Redesigning a nanobody against a bacterial SRPBCC protein

The starting design is a 126-residue nanobody that sits against the helices and neighbouring loops of its target, a bacterial SRPBCC domain-containing protein. All structures and binding effects here are computed, so however believable they look, none has been measured.

Target sequence: MLEIAHRIGIKAPVAQVYQALATPEGVAGWWTEETDGDRHPGGILQLRFTANGEDRGAMQMKLRELQPSSLVLWEVLARPPEWTGTHIRFALHQEGEYSIVLFTHDGWGERAEFIRHCNTKWAMFLMSLKSLLETGSGQPSPRDIKIDEWN

Starting nanobody: QVQLVESGGGLVQAGGSLRLSCAASGNISFLFTMGWYRQTPGSQRELVATIKRILGGPAGNTNYVDSVKGRFTISGDNAKNTVYLQMSSLKPEDTAVYYCNLANVRVRGGEEYNYWGQGTQVTVSS

The two are predicted to dock like this:
Amino acid sequence: MLEIAHRIGIKAPVAQVYQALATPEGVAGWWTEETDGDRHPGGILQLRFTANGEDRGAMQMKLRELQPSSLVLWEVLARPPEWTGTHIRFALHQEGEYSIVLFTHDGWGERAEFIRHCNTKWAMFLMSLKSLLETGSGQPSPRDIKIDEWN
Amino acid sequence: QVQLVESGGGLVQAGGSLRLSCAASGNISFLFTMGWYRQTPGSQRELVATIKRILGGPAGNTNYVDSVKGRFTISGDNAKNTVYLQMSSLKPEDTAVYYCNLANVRVRGGEEYNYWGQGTQVTVSS
């Protein structure tokens, strides 16, 4: 089974980590500023990544599970094609002063070079999430570090 | 709606200090920016300082206009949606009405909502 997996500790209450993952304004603080949509189970989150004025269309995530302070699960409904039908999971628990985020992005087909790119970008955006919650400022798109021609 | 209540203005001698407070209440988004602006008669409202906020969480990055750097400090209270402006080494040119601002981040379309307090007078005498 192909998956991207990360573990990161964030010095913030787990309820605030959950809010940053479970709400459009929260996601806008660490992943991409152009985030809109629902905050309830079964709803849709819409996201846009625009670099150098180029619009790559809206990504759409179904909010499969929203368990307060414990789990956020997205299913990718649209864009990019490589992500469609994959699942993105944030599992949360407390270890001392850290809220631990266990991240997975699974359901990938063949191991393609693109999964390696996404692996790096997910690590960077998880650091953006940590920065948002610990300092009040993240680095969402379009202010994220670009790592190659895929963005 | 968001309500902003300012306090702490007044009359102070040059070289003195004042601390302004602004408490926000109402329907505030998870991420927002609070700040202080000032205005003298006949002039446009000038940015003084801003601070990024998480609802009920740590205060984030700050920003200052050059004329107050090293003299003014903006800070936030994690437990309350309150921002402070500590003003030190005050000069007569700091005399103005100081306004609290709250800008909610709006993700759809990039629109931002802005809310303003009623203002508090700061007068610095020689």

Residues are numbered sequentially along each chain, without an antibody numbering scheme. In the nanobody's CDR1 loop, Phe30 lies against the target's Gln19, Ala20, Glu25 and Gly26, and Leu31 touches target Leu132. In CDR2, Ile54 meets target Leu132, Leu133 and Gly136, Pro58 rests on target Glu134, and the backbone at Leu55 and Gly56 hydrogen bonds to target Gln16. Framework Asn61 hydrogen bonds to target Ser137. In CDR3, Val107 touches target Pro24 and Glu25, and Arg108 reaches target Asp36.

Each variant makes one or two replacements in the baseline, the best design so far, and is compared with it.

Q: What does F30W do? The nanobody's Phe30 lies against Gln19, Ala20, Glu25 and Gly26 on the target's helices.

A: It is predicted to diminish binding, and the baseline stays. The variant has no reliable placement on the target. Tryptophan is aromatic too, but its double ring may be too bulky for this spot.

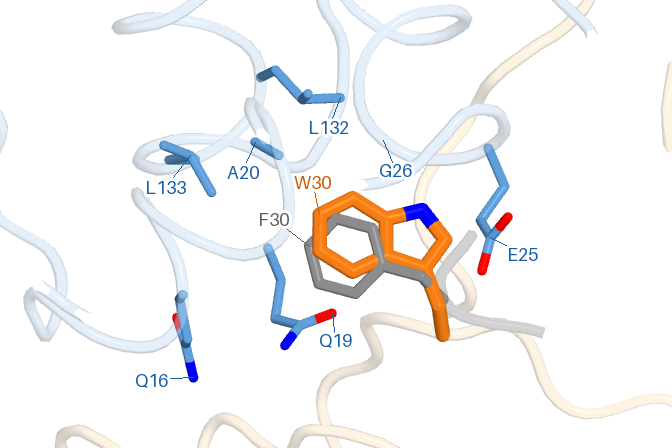
F30W near target Gln19, Ala20, Glu25 and Gly26, with the old side chain in gray, the new one in orange and target residues in blue. Throughout, dashed lines are the polar contacts of just the one model drawn; the description keeps to bonds found in a majority of the models.

Q: How do L31H and R108Y fare together? Leu31 touches target Leu132, and Arg108 touches target Asp36.

A: Predicted binding is weaker, so neither is kept. The model cannot place this variant with confidence. Histidine puts a polar ring beside a hydrophobic leucine, while tyrosine removes a positive charge near an acid, and either could be responsible.

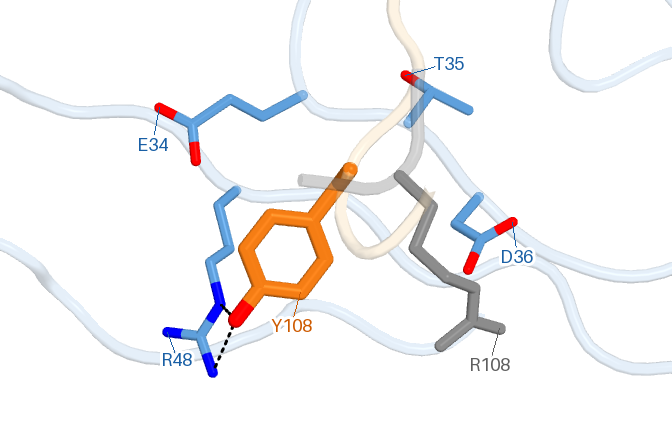
R108Y with target Glu34, Thr35, Asp36 and Arg48.

Q: What about I54L with P58F? In CDR2, Ile54 contacts target Leu132, Leu133 and Gly136, and Pro58 contacts target Glu134.

A: The pair is predicted to diminish binding and is dropped. How it would dock is uncertain. Leucine moves the branch point of the side chain, and phenylalanine trades proline's backbone constraint for bulk, so both could disturb the loop's fit.

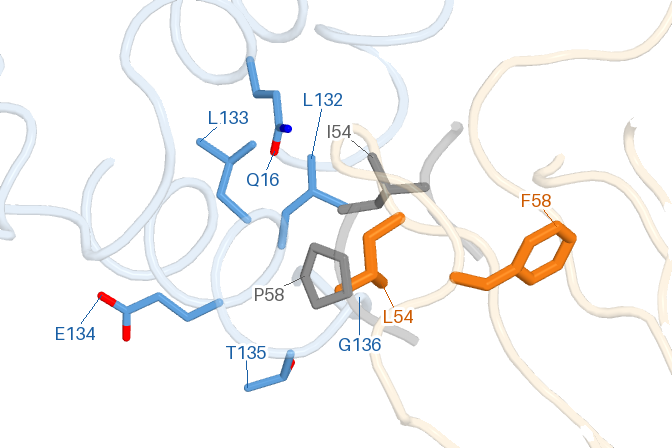
I54L and P58F near target Leu132, Leu133, Glu134 and Gly136.

Q: What happens with I28L? Ile28, in CDR1, has no lasting contact with the target.

A: Predicted binding is stronger, and this variant becomes the baseline. Leu28 makes no lasting contact either, so contacts do not explain the gain. It may influence how the loop presents the nearby Phe30.

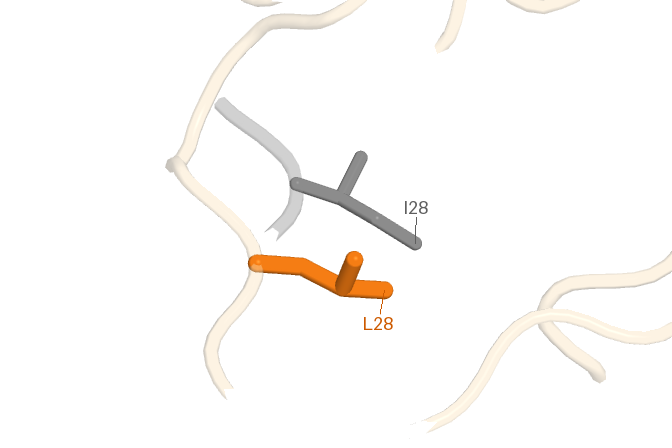
I28L, with no target residue close enough to draw.

Q: What does F30N do? In this baseline, Phe30 touches the target's Gln16, Gln19, Ala20 and Gly26.

A: Predicted binding is much weaker, and Phe30 stays. No dependable binding arrangement emerges. Asparagine is small and polar, and probably cannot cover the surface that the flat ring covers.

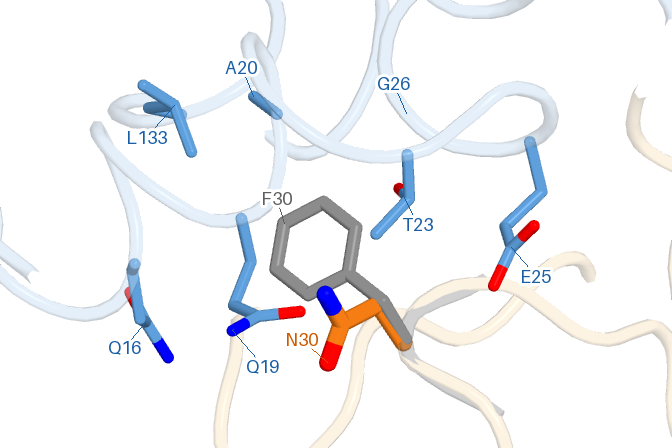
F30N laid onto the earlier design's pose, near target Gln16, Gln19, Ala20 and Gly26.

Q: And F30Y, which adds a hydroxyl to the ring lying against target Gln16, Gln19, Ala20 and Gly26?

A: This is predicted to diminish binding sharply and is discarded. The variant's position on the target is unresolved. Since the ring itself is unchanged, the site seems to tolerate extra length or polarity at its tip poorly.

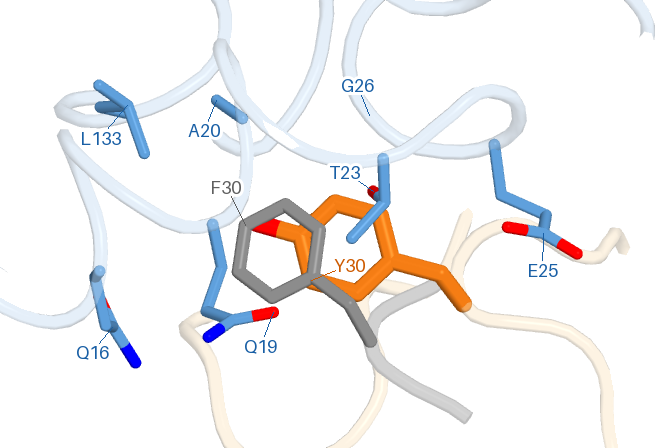
F30Y with target Gln16, Gln19, Ala20 and Gly26.

Q: How does I54L fare alongside G57S? Ile54 now touches target Leu132, and Gly57 grazes target Gln16.

A: Predicted binding is far weaker, so the baseline holds. There is no trustworthy placement to inspect. Glycine allows backbone turns that serine finds harder, which may matter beside the hydrogen bonds to Gln16, but the leucine could equally be the cause.

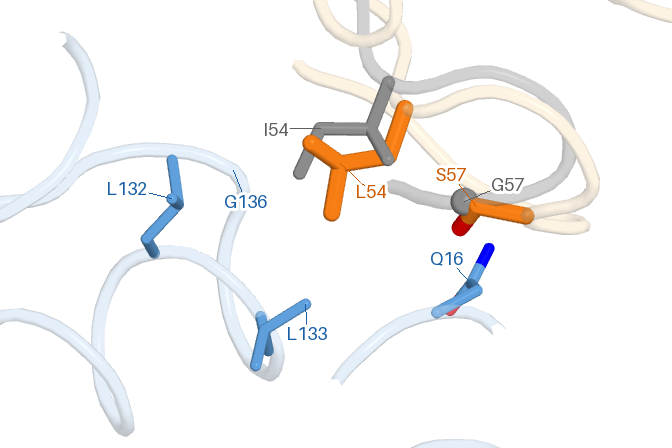
I54L and G57S near target Gln16, Leu132, Leu133 and Gly136.

Q: What do K52R and I54M do together? Lys52 has no persistent target contact, and Ile54 touches target Leu132.

A: They are predicted to boost binding greatly, and both enter the baseline. Met54 reaches both Leu132 and Leu133, while Arg52 brushes target Gly136. CDR1 gains contacts too: Ser29 touches target Glu25, the Phe30 backbone hydrogen bonds to Glu25, and Leu31 meets Leu132. Methionine's flexible, unbranched chain plausibly suits the two leucines, though this variant alone cannot divide the credit.

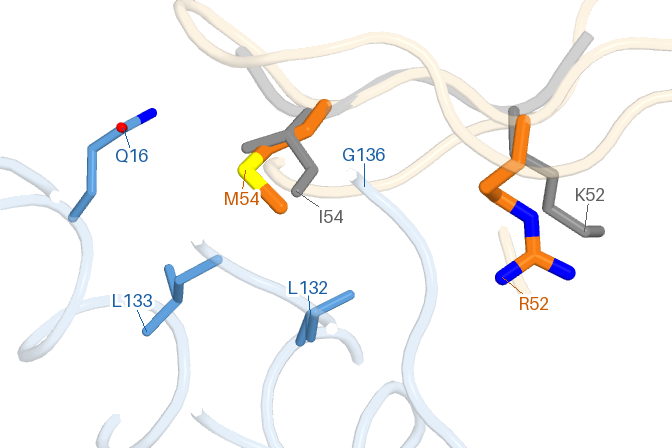
K52R and I54M with target Gln16, Leu132, Leu133 and Gly136.

Q: What about N104P with G110S? Neither Asn104 nor Gly110, both in CDR3, stays in contact with the target.

A: Predicted binding is stronger, and both are carried forward. The new residues also lack steady contacts, so the reason is not visible at the interface. Proline and serine each restrict the backbone more than the residues they replace, and might steady the loop.

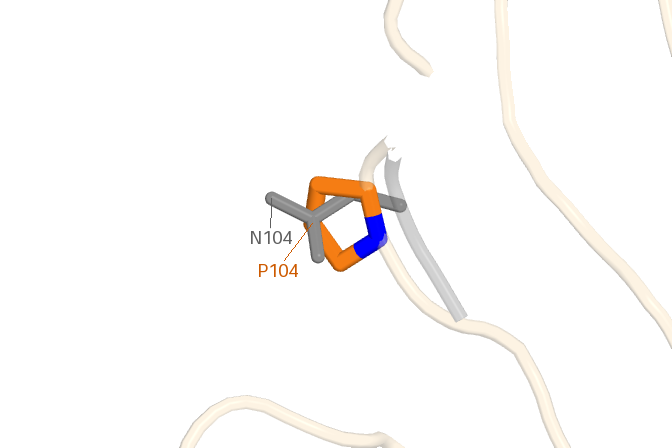
N104P, with no target residue near enough to show.

Q: What does M54I do? It restores the original residue where Met54 touches target Leu132 and Leu133.

A: The reversal is predicted to diminish binding, so Met54 remains. Ile54 keeps the contact with Leu132 but loses Leu133. With Arg52 present in both designs, this isolates a contribution from methionine, probably through its longer reach.

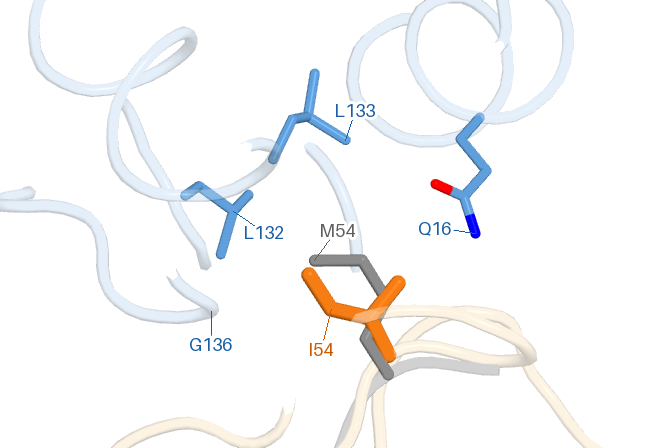
M54I beside target Leu132 and Leu133.

Q: How do T33I and N114H fare? Thr33 in CDR1 and Asn114 in CDR3 have no regular contact with the target.

A: Predicted binding is about the same, and neither is adopted here. The new side chains do not engage the target either. The nanobody's Leu31 picks up a contact with target Gly26, to no evident benefit.

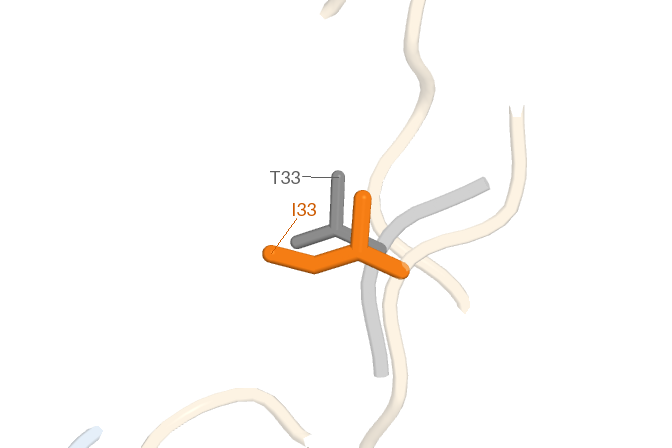
T33I, with no target residue within drawing distance.

Q: What happens when S29L accompanies M54I? Ser29 touches target Glu25, and Met54 touches target Leu132 and Leu133.

A: Predicted binding is much weaker, and the pair is rejected. The model finds no convincing placement. M54I alone has a milder predicted cost, which suggests that leucine adds to it, perhaps by setting a bulky hydrophobic group against charged Glu25.

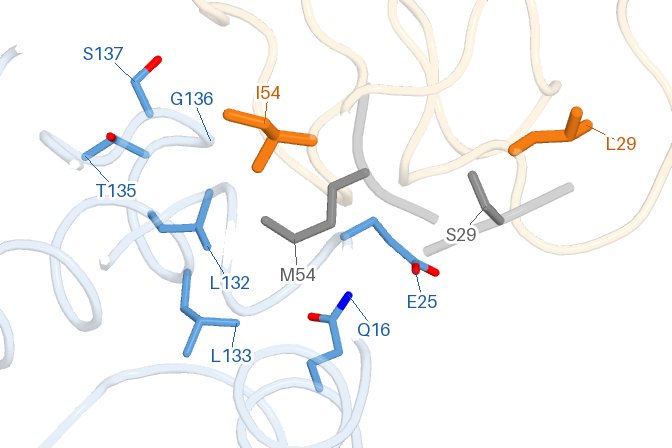
S29L and M54I laid onto the earlier design's pose, near target Glu25, Leu132 and Leu133.

Q: What about F30N with G57Q? Phe30 lies against target Gln19, Ala20, Glu25 and Gly26, with a backbone hydrogen bond to Glu25, and Gly57 lightly touches target Gln16.

A: Together they are predicted to diminish binding greatly, leaving the baseline unchanged. The docking is again uncertain. F30N alone did similar harm earlier, so this variant says little about glutamine at position 57.

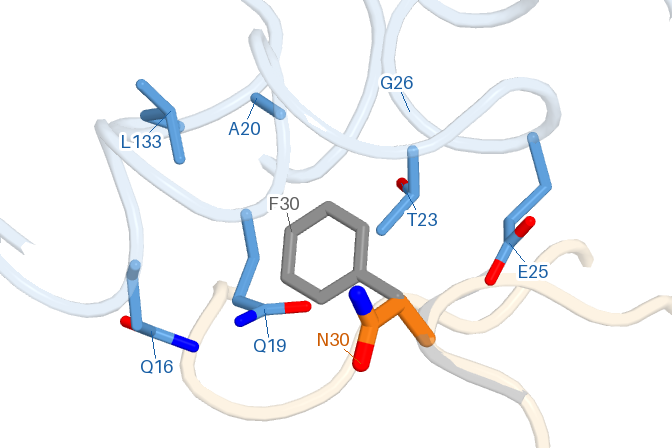
F30N laid onto the earlier design's pose, with target Gln19, Ala20, Glu25 and Gly26.

Q: How does F30Y fare on the present baseline, where Phe30 contacts target Gln19, Ala20, Glu25 and Gly26 and its backbone bonds to Glu25?

A: Predicted binding is far weaker, and phenylalanine is retained. This time the variant has a defined placement: Tyr30 keeps those contacts and adds hydrogen bonds to the side chain and backbone of target Gln16. The contacts therefore do not explain the loss. The hydroxyl may be costly to strip of water, or may disturb Gln16, which also holds CDR2.

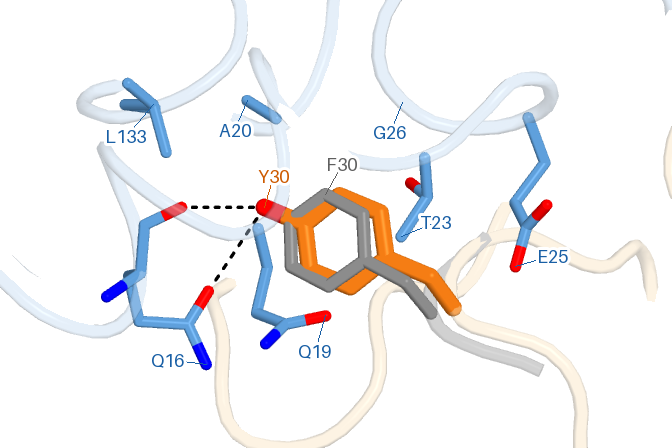
F30Y near target Gln16, Gln19, Ala20 and Glu25.

Q: What does T33I do alone, given that Thr33 has no lasting target contact?

A: Predicted binding is essentially unchanged, so the baseline stands. Ile33 makes no steady contact, but other residues shift. Leu31 gains target Gly26, and Val107 forms a backbone-to-backbone hydrogen bond with target Glu33. Meanwhile Pro58 loses target Gly136, and Arg52 comes close to the similarly charged target Arg143. These changes may cancel out.

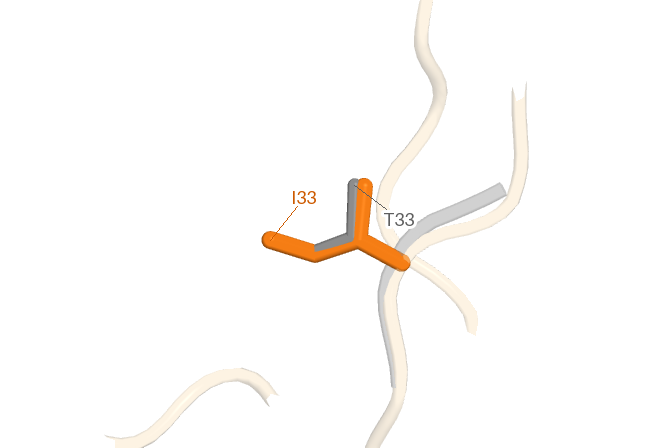
T33I, with no target residue close enough to appear.

Q: What about F30L? It puts an aliphatic side chain in place of the ring that meets target Gln19, Ala20, Glu25 and Gly26.

A: It is predicted to diminish binding severely and is not kept. The variant cannot be positioned reliably. Being hydrophobic is apparently not enough here, and the ring's size and flatness probably matter too.

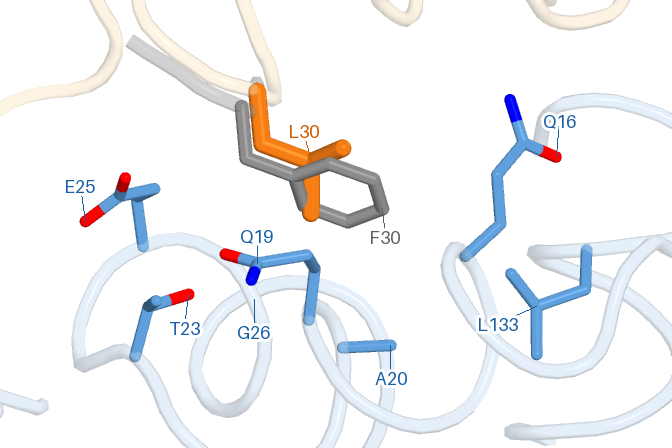
F30L with target Gln19, Ala20, Glu25 and Gly26.

Q: How does F30L fare with P58I? Phe30 has the same contacts, and Pro58 now rests on target Thr135 and Gly136.

A: Predicted binding is again much weaker, and both are dropped. No clear docking arrangement appears. F30L could account for this by itself, so the effect of P58I remains unknown.

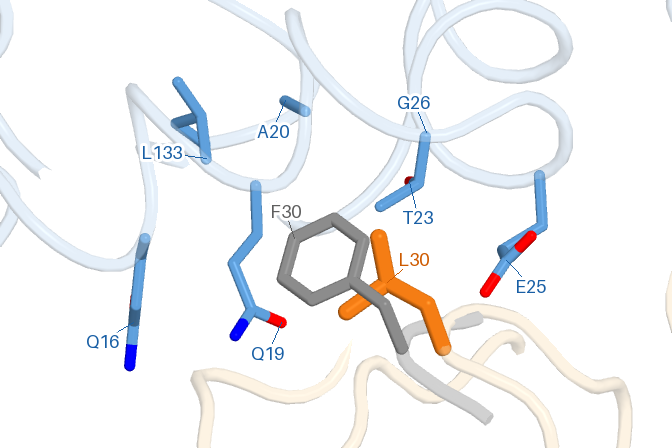
F30L beside target Gln16, Gln19, Ala20 and Glu25.

Q: What do S29D and T33I do together? Ser29 touches target Glu25, while Thr33 has no steady partner on the target.

A: The pair is predicted to boost binding and becomes the baseline. Asp29 still touches Glu25, and Ile33 has no steady contact. The shifts seen with T33I alone recur, and Phe30 loses target Gly26. Because T33I alone makes little difference, the gain probably comes from Asp29, alone or with Ile33. The contacts do not explain it, since neighbouring negative charges would normally repel.

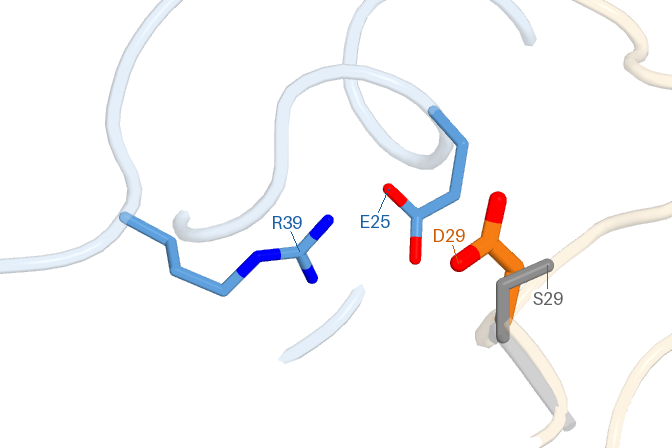
S29D with target Glu25 and Arg39.

That variant is the best overall, carrying I28L, S29D, T33I, K52R, I54M, N104P and G110S. Its interface is modelled with confidence, and its predicted binding is far stronger than that of the starting design.

Final nanobody: QVQLVESGGGLVQAGGSLRLSCAASGNLDFLFIMGWYRQTPGSQRELVATIRRMLGGPAGNTNYVDSVKGRFTISGDNAKNTVYLQMSSLKPEDTAVYYCNLAPVRVRGSEEYNYWGQGTQVTVSS

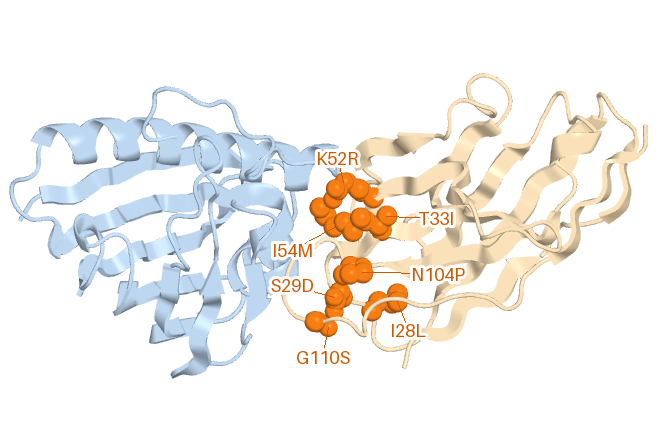
The whole final complex, with the target in pale blue, the nanobody in pale orange and side chains that differ from the start as orange spheres.

For this target, the predictions most clearly favor phenylalanine at nanobody position 30, against target Gln16, Gln19, Ala20 and Glu25. Larger, smaller and more polar substitutes are all best avoided, even one that adds hydrogen bonds. They also favor a long, flexible hydrophobic side chain at 54, where methionine spans target Leu132 and Leu133 better than isoleucine. At 29, a small polar or acidic residue looks preferable to leucine.

The rest of the modelled interface is worth preserving, though these positions are tested only in pairs or not at all. Leu31 offers a hydrophobic partner to target Leu132, Pro58 rests on target Thr135, the backbone at Leu55 and Gly56 bonds to target Gln16, and Asn61 bonds to target Ser137. In CDR3, Val107 pairs its backbone with target Glu33, and Arg106 and Arg108 form salt bridges with target Asp36 and Glu34, despite lying near target Arg39 and Arg48. The predictions also favor keeping Leu28 and the Pro104 and Ser110 pair, which make no steady contact and may help by shaping the loops that do.